Designing a minibinder against a TACK group HEPN domain-containing protein

Target sequence: MSKEHIKRWLTKAHENLRVAESATREGFYSAACFHSQQAAELALKGLILHKLGIQQLTHSLTELAERVSEVEQLSLPSLEDLRWLQDRYLQARYPNARLSEYSRDEAERALRIAKKVLEEVAERVR

Starting binder sequence: HSNSESVLRAIAQELFKIFKEIEEIAGRPLTYDQVKSFASDLREEYGLDDEEEFEKVVQMAFQKLQEAAENQ

Folding the sequences together gives this model.
Amino acid sequence: MSKEHIKRWLTKAHENLRVAESATREGFYSAACFHSQQAAELALKGLILHKLGIQQLTHSLTELAERVSEVEQLSLPSLEDLRWLQDRYLQARYPNARLSEYSRDEAERALRIAKKVLEEVAERVR
Amino acid sequence: HSNSESVLRAIAQELFKIFKEIEEIAGRPLTYDQVKSFASDLREEYGLDDEEEFEKVVQMAFQKLQEAAENQ
């Protein structure tokens, strides 16, 4: 698989991260968590496609991280952190999955997790 | 370098999709100033260095959001 394909995935991943940063600044904390998860998901899917030629359909960060670890040594956030972010995505995606408001602290944590994932993936495609 | 009108419309359509998703996830609409704020963080990615082109795209994306709300 050519580097052009993973570049497009990473471009979309960075777009989601920028949206998440703006959402945090503007007080849209659920959107910040949602787009942080999307940034991490797209980066991992792009790397898997690049290394294995396999398109993943899951939204599960933990499944994607486990798949990547079969073929790369990455310093990814812990499975606990990835599961935590994944849960925020699911809570934001489905109506009534969460009734409480999201906090700035959650948005900031989501951003940190996503940034680490994107950083690790980018290192593997240079 | 300036972008063609068709390129600006394509960018506005992409930004509209992003902003519509934000509205749906947050359960509330974006104001014009918020649309402009979100769009400003994406200027470099979409090649919107020219201020006039940027303002056109923001206006088009915001109008698309308003039209979508009116059709509900």

All structures and binding effects described here are computed predictions, not measurements.

1. The complex between the target and the binder bearing I25V is predicted to be about as tight as with the parent sequence, here the starting binder. In helix 1, valine keeps the backbone hydrogen bond to target S30 and the packing against S30, A31 and F34. It no longer reaches target A92, apparently at little cost. The parent sequence keeps I25.

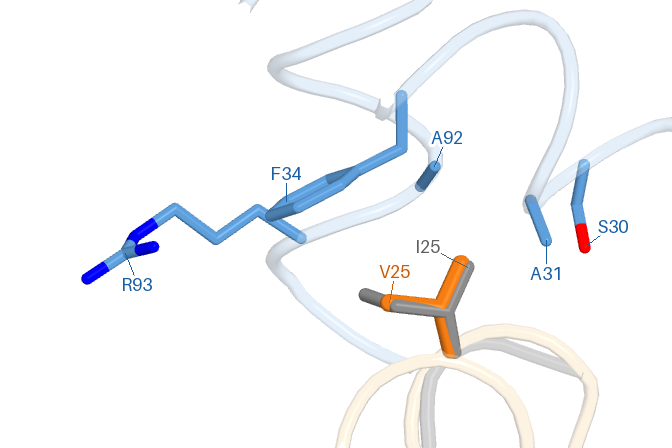
I25V beside target S30, A31, F34 and A92, with the old side chain gray, the new one orange and target residues blue. Each close-up shows one of several predicted models, with close polar atoms joined by dashes; the text counts only contacts that most of the models share.

2. Note on R28K: predicted binding goes down. Binder R28, in the loop after helix 1, hydrogen-bonds to the backbone of target G27 and lies against target F28. The mutant cannot be placed reliably on the target. Lysine keeps the charge, so arginine's reach and flat guanidinium group may be what matter.

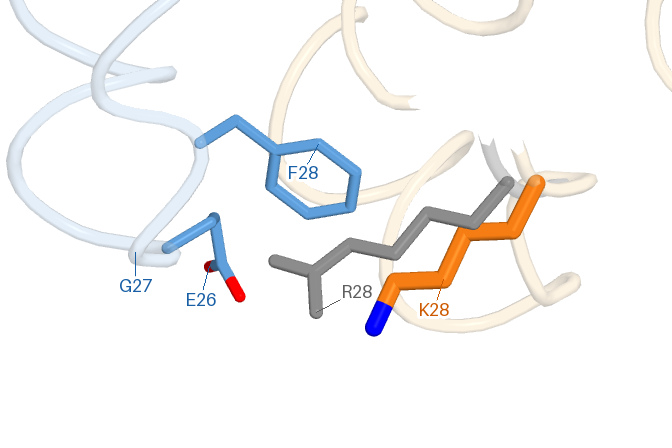
R28K laid onto the parent's pose, near target E26, G27 and F28.

3. The I25K variant is expected to bind the target worse. It finds no dependable binding position. Since isoleucine sits against nonpolar target A31, F34 and A92, the cost of burying a charge there is a plausible cause.

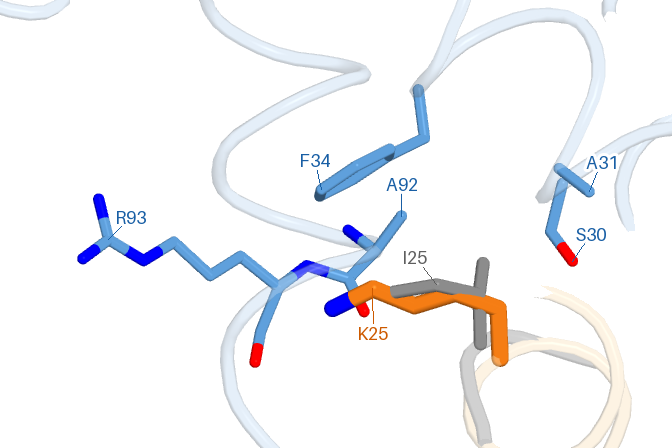
I25K laid onto the parent's pose, near target S30, A31, F34 and A92.

4. With R28Y, the modelled complex is likely looser than with the parent sequence. The mutant's placement is uncertain. A ring could in principle stack on target F28, but tyrosine seems unable to replace arginine's combination of packing and hydrogen bonding to the target G27 backbone.

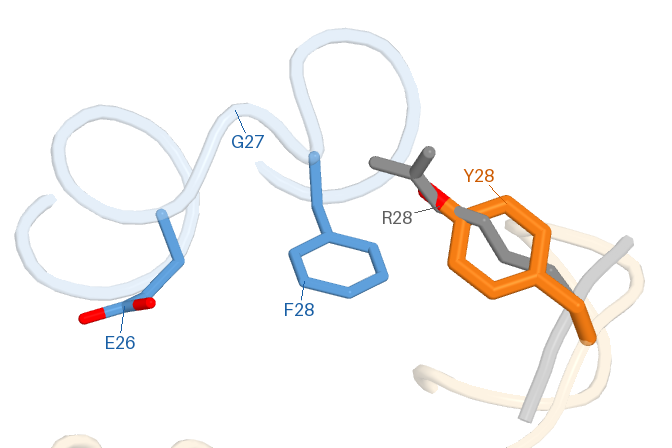
R28Y near target E26, G27 and F28.

5. Note on I25V+D41L: computed binding drops. Binder D41, in helix 2, hydrogen-bonds to target S22 and forms a salt bridge with target R25. A leucine side chain can do neither, and no clear binding mode emerges. Because I25V alone is neutral, suspicion falls on D41L.

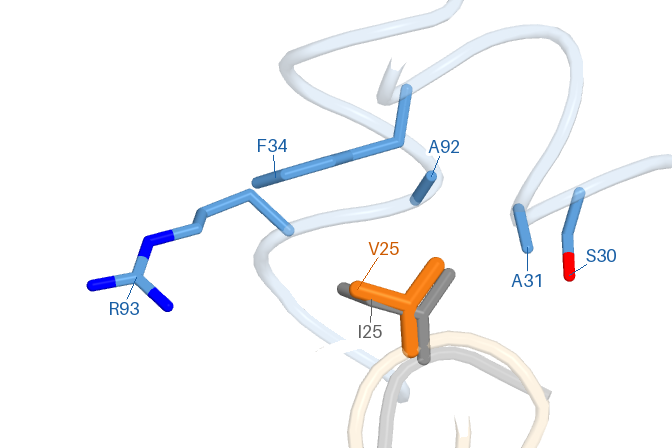
The I25V edit of this pair, near target S30, A31, F34 and A92.

6. The R28G+D41V variant is predicted to bind less well. It removes the side chains that hold target G27 and F28 from the loop and target S22 and R25 from helix 2, and it has no trustworthy bound structure. Either edit could be responsible.

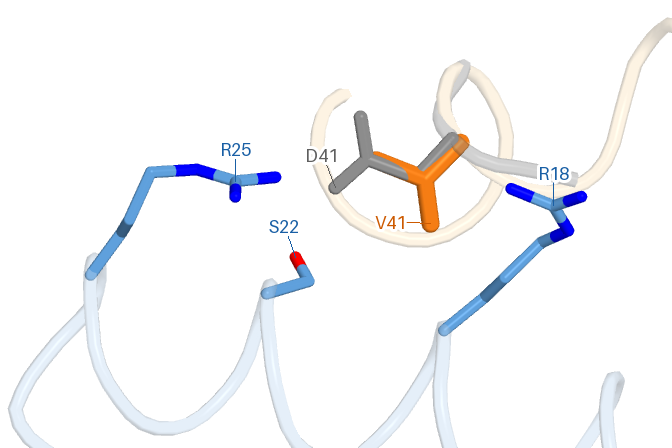
The D41V edit near target R18, S22 and R25.

7. The binder bearing E21Q+R28K is expected to form a looser complex than the parent sequence. Binder E21, in helix 1, rests against target F34, but the mutant's position is too uncertain to show what glutamine does. R28K is unfavorable alone and could account for the result.

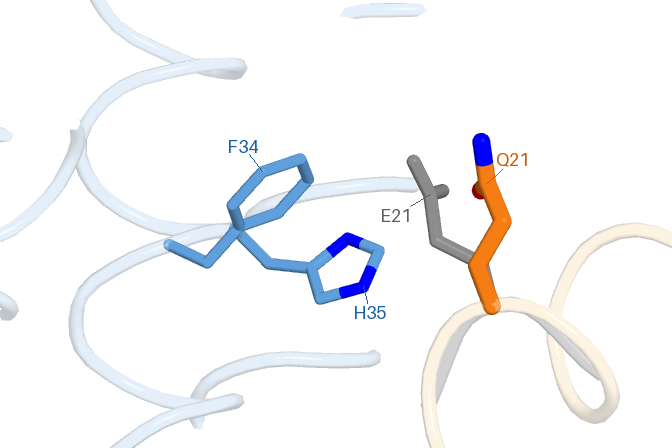
The E21Q edit laid onto the parent's pose, near target F34 and H35.

8. Note on P29R: predicted binding stays put. This loop proline has no consistent contact with the target, and arginine only grazes target F28. The position appears peripheral, and the edit is not kept.

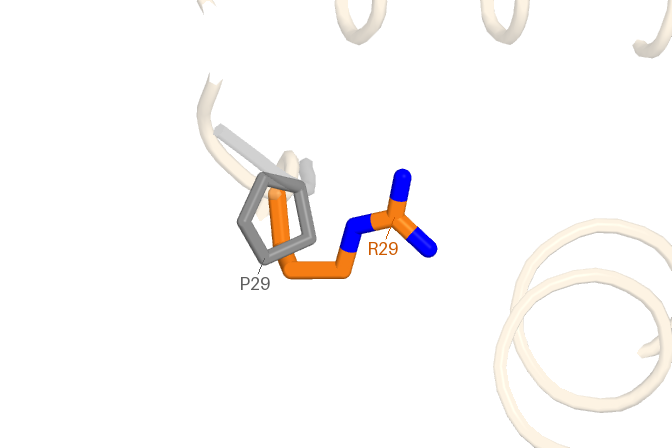
P29R, with no target residue close enough to be drawn.

9. The E45I variant is predicted to bind the target far better. Binder E45, in helix 2, holds a negative charge close to target E15. Isoleucine still lies against E15 and also reaches target H14, while binder F38 gains contact with target V19 and F28. The likely explanation is that a repulsion gives way to nonpolar packing, which even charged residues can offer through their carbon atoms. This mutant becomes the parent sequence.

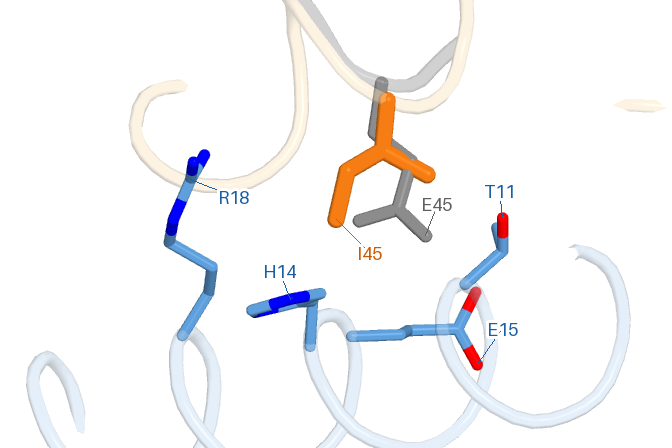
E45I near target T11, H14, E15 and R18.

10. With I18L+Y46F, the computed complex is far looser than with the new parent sequence. In helix 1, position 18 trades contact with target E15 for V19. In helix 2, F46 still touches target E15 but lacks the hydroxyl that hydrogen-bonds to it. Binder F38 loses target V19 and F28, and binder L42 also loses V19. A new salt bridge from binder E14 to target K12 and contact between binder E21 and target H35 evidently do not compensate. The lost hydrogen bond is a plausible cause, but neither edit is tested alone.

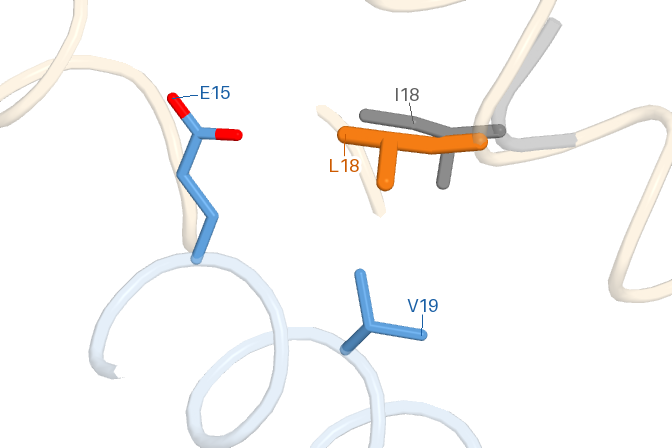
The I18L edit near target E15 and V19.

11. Note on D41Q: modelled binding goes down. Glutamine touches target R18 and S22 and hydrogen-bonds to target E21 and R25, but gives up aspartate's salt bridge to R25 and the hydrogen bonds to S22 and R18. Binder S37 also loses its hydrogen bond to target R25, and binder F38 and I45 lose target F28 and H14, respectively. Together with the leucine and valine mutants, this suggests that the site prefers a short, negative side chain.

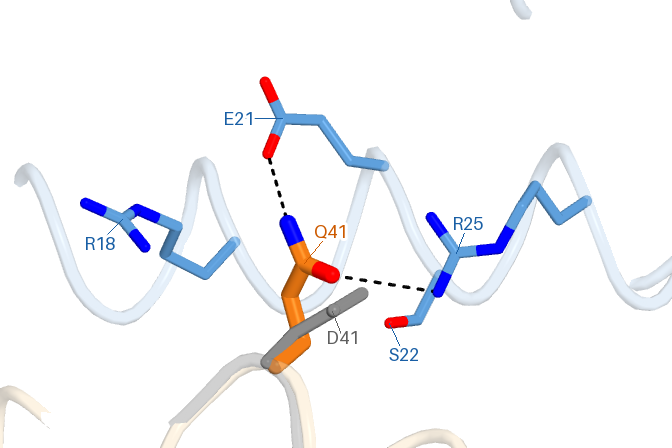
D41Q near target R18, E21, S22 and R25.

12. The E14L+I22Y variant is expected to bind far worse. In helix 1 of the parent, E14 brushes target K12 and I22 sits against target V19. The mutant has no reliable placement. Tyrosine may be too bulky at position 22, and leucine cannot attract the target's lysine, but the two effects cannot be separated.

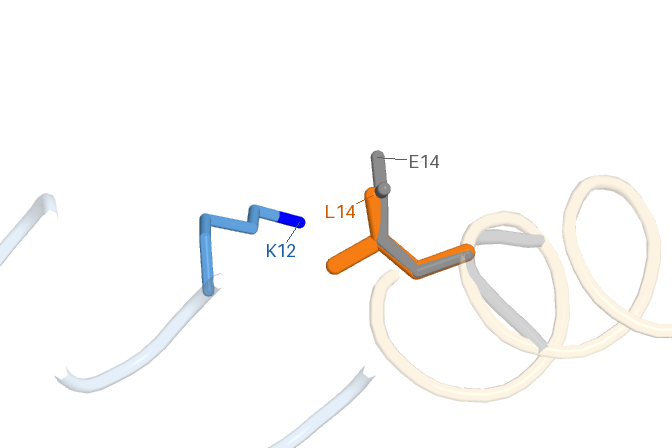
The E14L edit laid onto the parent's pose, near target K12.

13. The binder bearing I18Y+I25L is predicted to form a tighter complex than the parent sequence. Where I18 only rests against target E15, Y18 adds a hydrogen bond to it and reaches target V19 and H35. In the current parent, I25 touches target S30, A31 and F34; L25 keeps A31 and F34, reaches A92 and meets S30 through a backbone hydrogen bond. Elsewhere, binder E14 gains a salt bridge with target K12, and binder I22 gains target F28 and A31. Helix 1 seems to fit more fully, though the credit belongs to the pair. Both edits join E45I in the parent sequence.

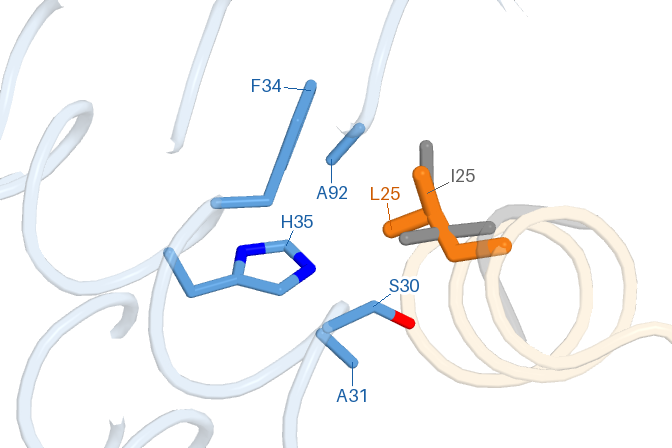
The I25L edit near target S30, A31, F34, H35 and A92.

14. Note on F38Y: predicted binding falls sharply. Binder F38, in helix 2, nestles among target S22, A23, E26 and F28, and the mutant finds no convincing way to dock. The added hydroxyl probably lacks room or a hydrogen-bond partner there.

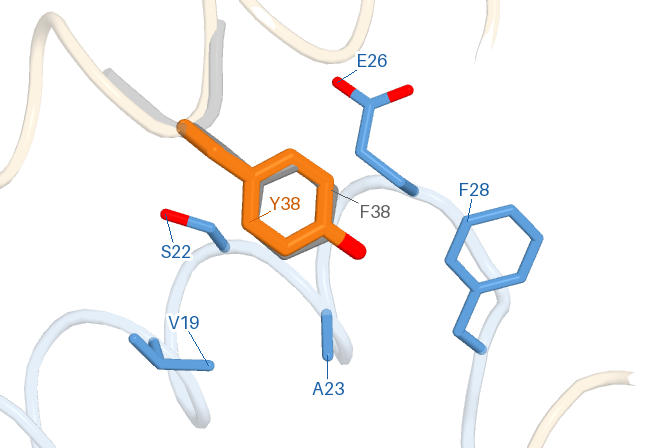
F38Y near target V19, S22, A23, E26 and F28.

15. The I22V variant is computed to bind the target better. Valine keeps contact with target F28 and A31 and loses V19. The contacts alone do not explain the gain, although a smaller side chain may relieve crowding, which would fit the poor result of the mutant containing I22Y. The edit enters the parent sequence.

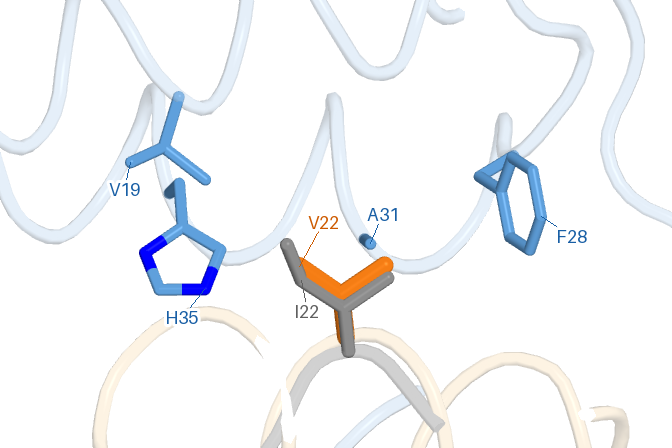
I22V near target V19, F28, A31 and H35.

16. With E21Q, the modelled complex is likely no different in strength from that of the parent sequence. Glutamine keeps the contact with target F34 and adds target H35, so the charge at binder position 21 seems unimportant. This also supports R28K as the harmful edit in mutant 7. The parent sequence keeps E21.

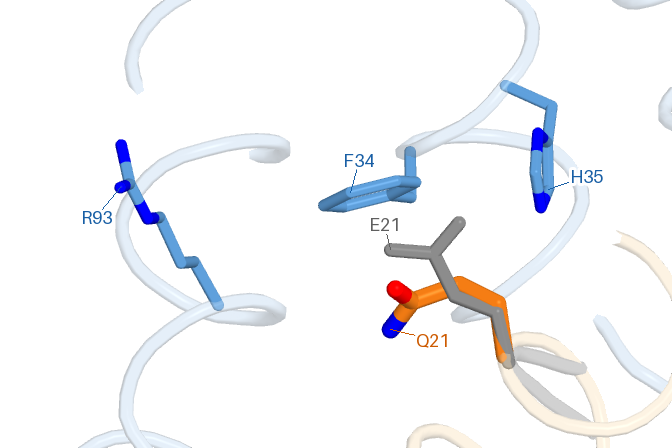
E21Q near target F34, H35 and R93.

The best design carries I18Y+I22V+I25L+E45I. It is predicted to bind far better than the starting binder, and its interface is modelled with confidence.

Final binder sequence: HSNSESVLRAIAQELFKYFKEVEELAGRPLTYDQVKSFASDLREIYGLDDEEEFEKVVQMAFQKLQEAAENQ

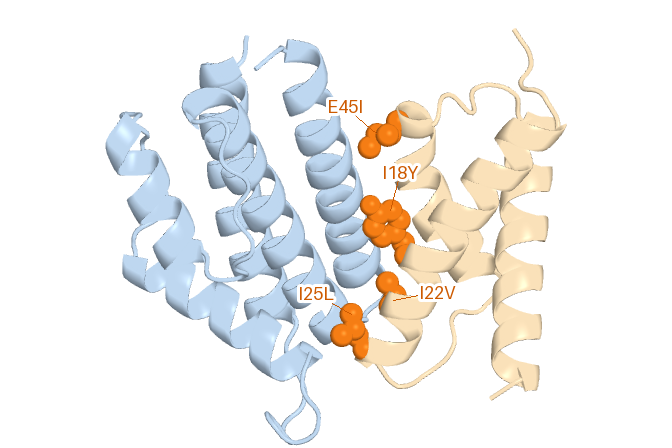
The whole final complex, with the target pale blue, the binder pale orange and the side chains changed by I18Y+I22V+I25L+E45I as orange spheres.

For this target, the predictions most clearly favor a nonpolar side chain at binder position 45, against target H14, E15 and R18. Elsewhere in helix 2, they favor keeping phenylalanine at 38 and aspartate at 41, opposite target S22 and R25. In the loop, they favor arginine at 28, which binds the target G27 backbone and joins binder A26, L30 and Q34 around target F28.

In helix 1, the predictions favor a small aliphatic residue at 22 and an aliphatic one at 25, facing target A31 and F34. Tyrosines at binder positions 18 and 46 both hydrogen-bond to target E15, though the evidence for each comes from paired edits. Positions 21 and 29 tolerate the edits tried alone. The predictions argue against a negative charge at 45, lysine at 25, tyrosine at 38, replacing R28 or D41, and probably a bulky ring at 22.